# Nanobody design against a Pseudomonas DUF7683 domain-containing protein

Target sequence (possibly a single domain of the protein): MKHVIEVFDRHSEERLLSVEIPNSRHKELAKLMAWHTPEDEFDGYDLSLEQVRTLEGWTGRTLRDENHIVQLVCIE

Starting nanobody (VHH): QVQLQESGGGLVQAGGSLRLSCAASGSTSNIDYMGWYRQAPGKQREFVAISYESETNSAGSVKGRFTISRDNAKNTVYLQMNSLEPEDTAVYYCNVGDDADEYWGQGTQVTVSA

Co-folded model of the target and the binder:
Amino acid sequence: MKHVIEVFDRHSEERLLSVEIPNSRHKELAKLMAWHTPEDEFDGYDLSLEQVRTLEGWTGRTLRDENHIVQLVCIE
Amino acid sequence: QVQLQESGGGLVQAGGSLRLSCAASGSTSNIDYMGWYRQAPGKQREFVAISYESETNSAGSVKGRFTISRDNAKNTVYLQMNSLEPEDTAVYYCNVGDDADEYWGQGTQVTVSA
């Protein structure tokens, strides 16, 4: 099971970037997403500003832009 | 509702150091993260560093050279920039906020000459 950050252009809806979150961050990710049940981990999410900023820190990648939609998804 | 005052930029020779400061005032009770971005002419704004919940992180291109720190009593975030390179030349922006709202500083120019 992998969690991936996907960044889309808000206007064209083109996927601009896909970044894998290290498995070593799984506990911190569950806290950041406020997951309460195992099923929550399989959902896709639009990310809040605080979540995006935190994930920029973990990945070292630029994710936030006013023209981006940033989502967290689960891939088997 | 949040005002940001940036300072500390300027012109410096390669290998030199600068310390940026960004002080927040106004409705500061809702500031969870504080961080720095930069934008060089003709390029997209890029992540530099963030401070959140006592953890700090930085972009790979500045890791080991730039250090972010934060004084919560003063609602102020700092960026210590060492071993500056010409590629670090950009306008540096302070960014703070929470889940719902974010605020940006006016930007401060950093110019690193060869």

Residues are numbered sequentially along each chain, not by an antibody scheme. All structures and outcomes here were computed, and none was tested experimentally.

The site centred on target helix residues L49, E50, R53, T54, E56 and G57, with loop residues R25, G60, T62 and R64 alongside. In the starting model, binder Y33, Y37, I50, N95 and E102 surrounded target R53, while binder F47 lay against target E56, G57, G60 and T62. Each candidate was made from, and compared with, the best design so far, called the reference.

## I50V + D98Y

Combining I50V in CDR2 with D98Y in CDR3 reduced predicted binding. The shorter valine touched target G57 instead of R53, and position 98 stayed marginal as either residue. Binder Y37 also lost its hydrogen bond to target R53. Poorer support for that arginine may have outweighed new backbone hydrogen bonds elsewhere, though neither change was tested alone.

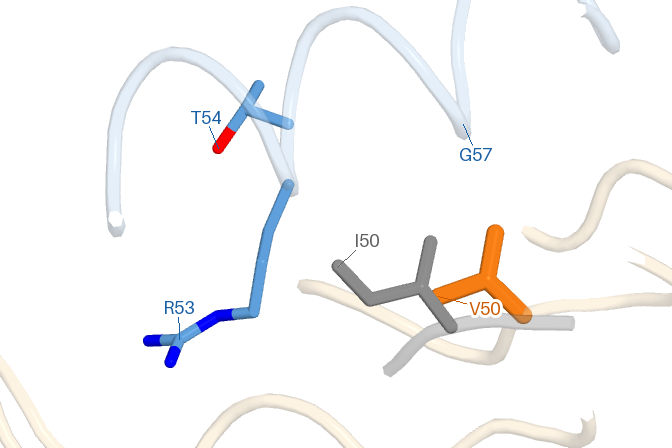
I50V near target R53, T54 and G57, with the old side chain gray, the new one orange and target residues blue. The close-ups each come from a single predicted structure, whose polar contacts are dashed; only those that persist from model to model count as bonds in the text.

## G97L

The modelled interaction got stronger with G97L in CDR3. Glycine had made no steady contact, whereas leucine packed against target L49 and E50, probably covering exposed nonpolar surface. Binder Y33 gained hydrogen bonds to target T54 and the E50 backbone, while binder Y52 lost contact with E50. This candidate became the reference.

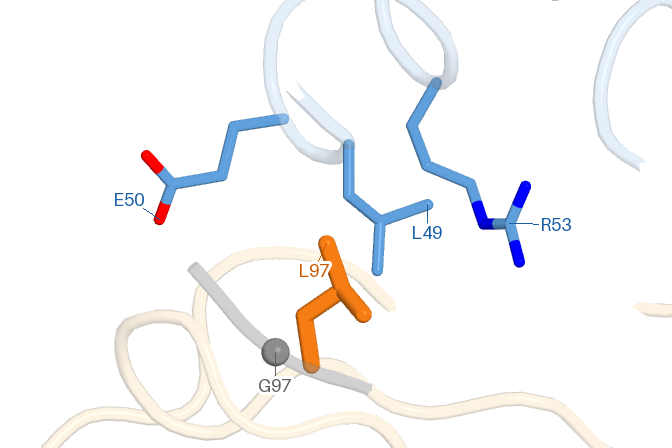
G97L beside target L49, E50 and R53.

## E55P + L97M

E55P in CDR2 together with L97M was predicted to be very damaging. The nanobody could no longer be placed reliably, so its new contacts were unknown. Proline cannot form the salt bridge that binder E55 had made with target R25, and methionine is more flexible than leucine. Either could have contributed.

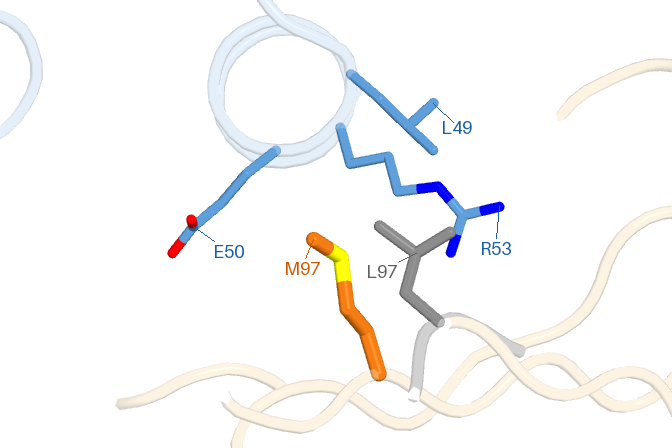
L97M with target L49, E50 and R53.

## D32N + Y52D

Predicted binding was essentially unchanged by D32N in CDR1 plus Y52D in CDR2. Asparagine removed a negative charge near target E50 but formed no lasting contact, and position 52 only grazed target T54 before and after. Both positions seemed peripheral, although opposing effects could have cancelled. The pair was not kept.

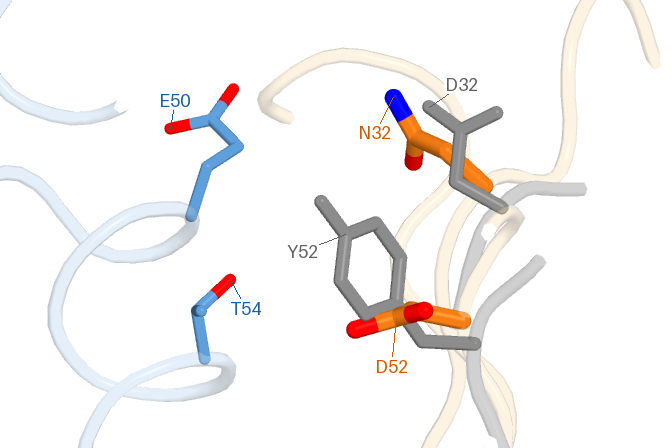
D32N + Y52D near target E50 and T54.

## L97M + E102Y

The CDR3 pair L97M + E102Y greatly reduced predicted binding, and no dependable binding geometry emerged. In the reference, binder E102 rested against target L49 and formed salt bridges with R53 and R64. Neutral tyrosine cannot replace that charge pairing, a plausible cause that could not be separated from L97M.

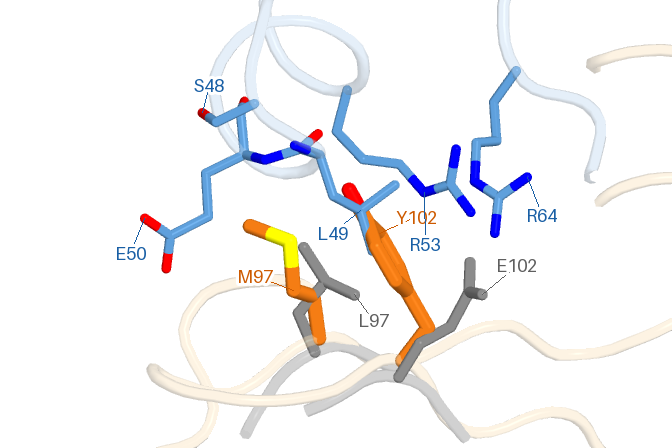
L97M + E102Y overlaid on the reference pose, with target S48, L49, E50, R53 and R64.

## N95G

On its own, N95G in CDR3 made the modelled interaction much weaker. Asparagine had hydrogen-bonded to target R53, and glycine offered no side chain in its place. Binder Y37 also stopped packing against target E56, suggesting that N95 helped organize the surrounding interface.

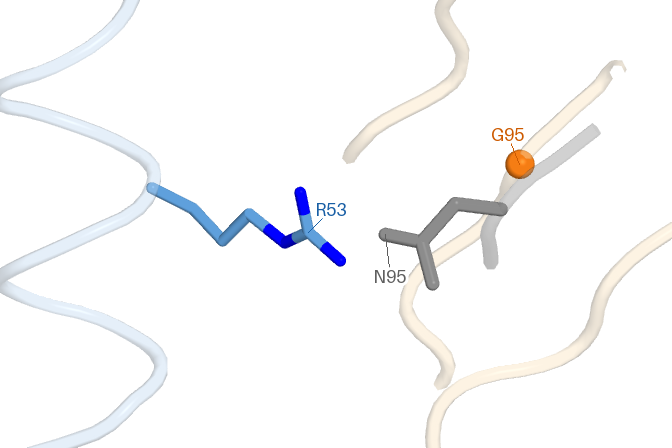
N95G next to target R53.

## D32G + N95D

D32G + N95D was predicted to diminish binding sharply. Glycine removed the charge near target E50, while binder D95 packed against target R53 and formed a salt bridge in place of the hydrogen bond. These contacts looked favorable and did not explain the loss.

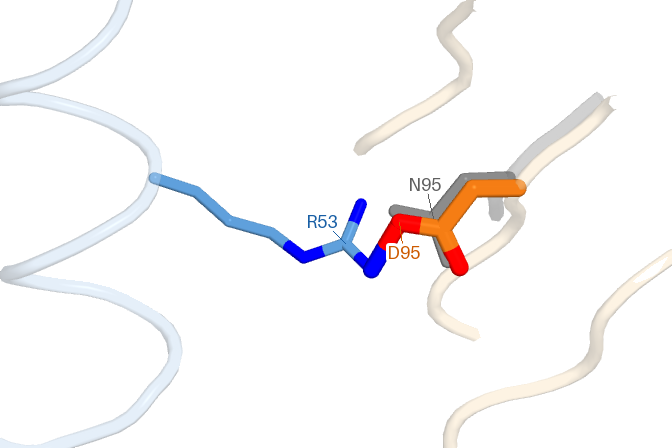
N95D next to target R53.

## N95Y + E102Q

Predicted binding fell steeply with N95Y + E102Q, and the nanobody's placement became uncertain. Both original residues had engaged target R53. Tyrosine may have been too bulky at position 95, while glutamine kept glutamate's size but lacked the charge for salt bridges to target R53 and R64.

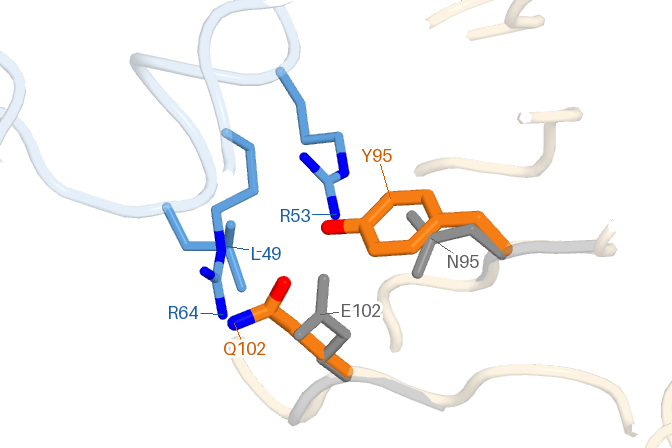
N95Y + E102Q superimposed on the reference pose, with target L49, R53 and R64.

## L97F

The single change L97F was predicted to be highly damaging. It gave no reliable complex to inspect. Leucine had fitted against target L49 and E50, and a larger, rigid ring probably suited that space poorly despite also being hydrophobic.

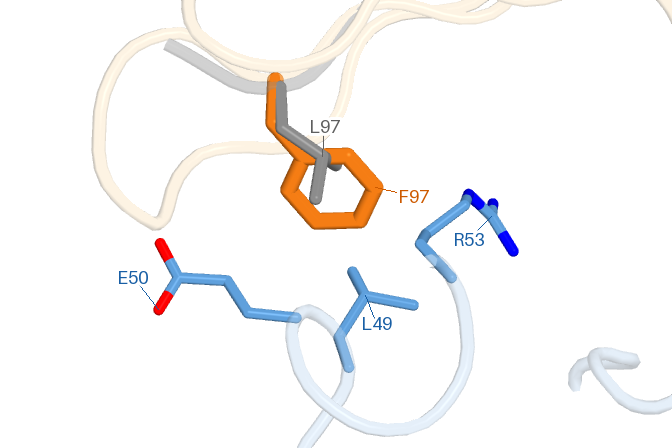
L97F placed on the reference pose, beside target L49, E50 and R53.

## Y33V

With Y33V in CDR1, the modelled interaction got far weaker. Tyrosine had lain across target E50, R53 and T54, hydrogen-bonding to T54 and the E50 backbone. Valine reached only R53, and renewed packing of binder Y52 against target E50 apparently could not compensate.

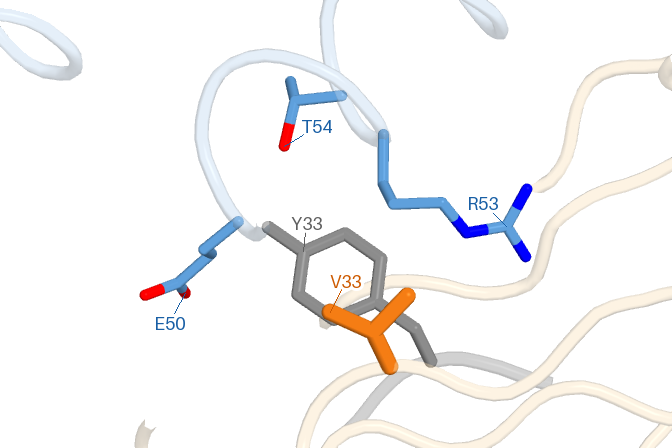
Y33V facing target E50, R53 and T54.

## S58R + N95I

S58R in CDR2 combined with N95I strongly reduced predicted binding. Position 58 merely brushed target G60 with either side chain. Isoleucine touched target R53 but could not hydrogen-bond to it, and binder I50 lost its contact with that arginine. This made N95I the likelier cause, although it was not isolated.

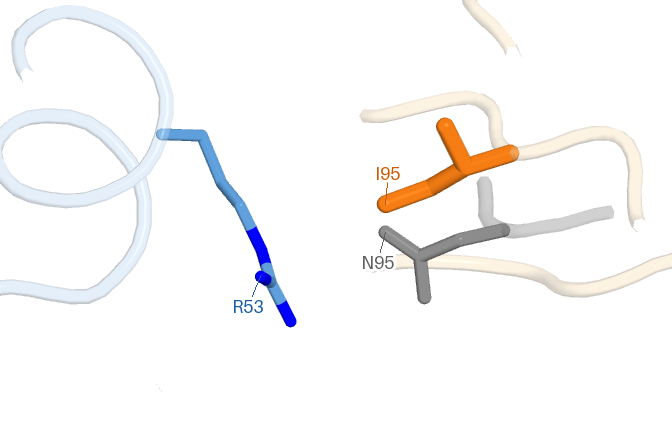
N95I beside target R53.

## L97I + E102Y

A much weaker modelled interaction followed L97I + E102Y, with no trustworthy docking arrangement. Tyrosine again removed the charge that had paired with target R53 and R64. Isoleucine branches closer to the backbone than leucine and may also have fitted less well against target L49 and E50.

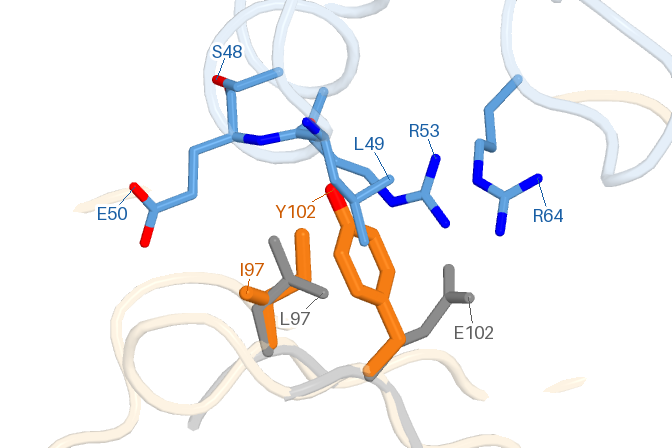
L97I + E102Y overlaid on the reference pose, with target S48, L49, E50, R53 and R64.

## E55Y + E102S

E55Y + E102S was predicted to diminish binding severely, leaving the complex poorly defined. The pair removed two binder glutamates, whose salt-bridge partners had been target R25 for E55 and target R53 and R64 for E102. Since small and large neutral replacements at 102 had all accompanied losses, missing charge was a more consistent explanation than bulk.

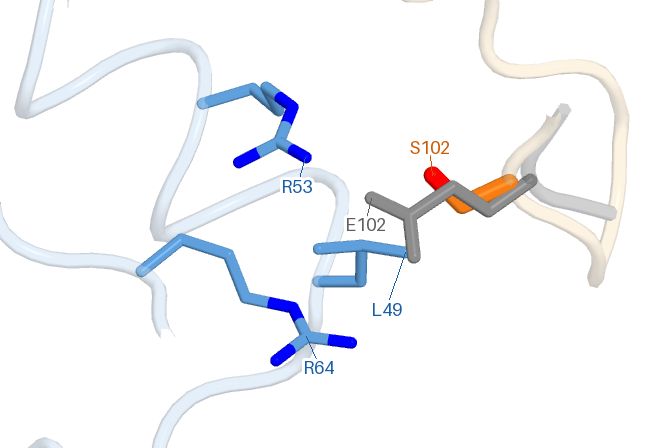
E102S superimposed on the reference pose, with target L49, R53 and R64.

## Y33F + E55D

Predicted binding was greatly reduced by Y33F + E55D. Phenylalanine preserved the packing against target E50, R53 and T54 but lacked tyrosine's hydroxyl and its hydrogen bonds. The shorter aspartate no longer formed a salt bridge with target R25. Both conservative changes thus removed polar contacts, and either may have mattered.

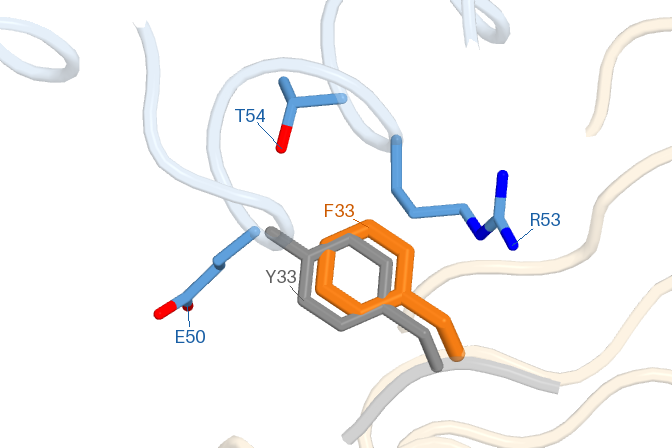
Y33F facing target E50, R53 and T54.

## Y52F + N57H

The CDR2 pair Y52F + N57H was predicted to boost binding. Phenylalanine settled against target T54, which tyrosine had hardly reached. Histidine maintained the packing against target G57 and added a hydrogen bond to its backbone. Either gain could have helped. Binder E55 lost its salt bridge to target R25, suggesting that this contact was dispensable. The candidate, still carrying G97L, became the reference.

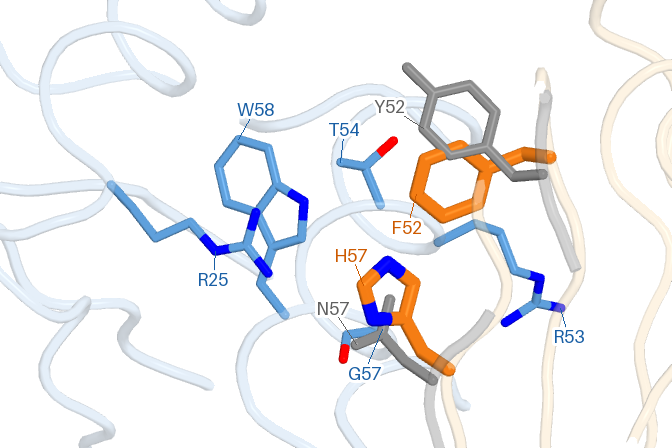
Y52F + N57H with target R25, R53, T54, G57 and W58.

## L97Y

L97Y made the modelled interaction far weaker, and no convincing pose was found. In the reference, leucine nestled against target L49, E50 and R53. As with L97F, an aromatic ring was probably the wrong size or shape for this spot.

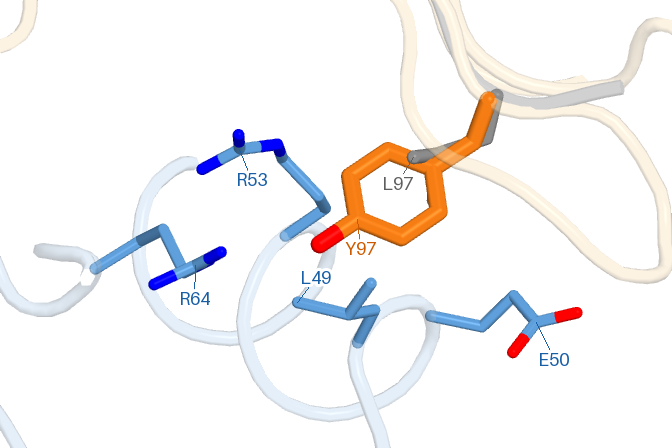
L97Y placed on the reference pose, with target L49, E50, R53 and R64.

## Final design: Y52F + N57H + G97L

The best design carried Y52F + N57H + G97L. Its predicted binding was much improved over the start, and its interface was modelled with moderate confidence.

Final sequence: QVQLQESGGGLVQAGGSLRLSCAASGSTSNIDYMGWYRQAPGKQREFVAISFESETHSAGSVKGRFTISRDNAKNTVYLQMNSLEPEDTAVYYCNVLDDADEYWGQGTQVTVSA

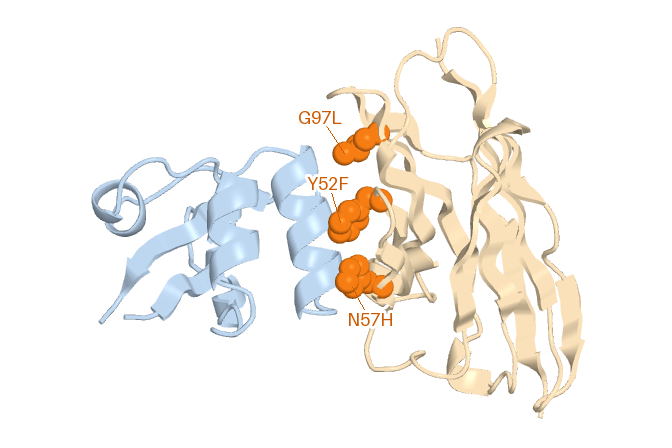
The whole final complex, with the target pale blue, the binder pale orange and the changed side chains as orange spheres.

## What the predictions favored

The predictions favored a binder that surrounded target R53 with both polar partners and packing. Binder Y37 and N95 supplied hydrogen bonds, I50 packed alongside, and E102 paired with target R53 and R64. Tyrosine suited binder position 33, offering a ring to cover the helix and a hydroxyl to bond with it. Framework F47, never varied, covered target E56, G57 and the G60 to T62 loop.

Leucine was preferred at binder position 97, against target L49, E50 and R53. In CDR2, nonpolar F52 beside target T54 and hydrogen-bonding H57 at the target G57 backbone were favored as a pair.

Single changes argued against aromatic rings at binder position 97, valine at 33 and glycine at 95. Paired changes, with less certain attribution, argued against neutralizing E102, removing the Y33 hydroxyl, using methionine or isoleucine at 97, or replacing N95 even with a salt-bridging aspartate.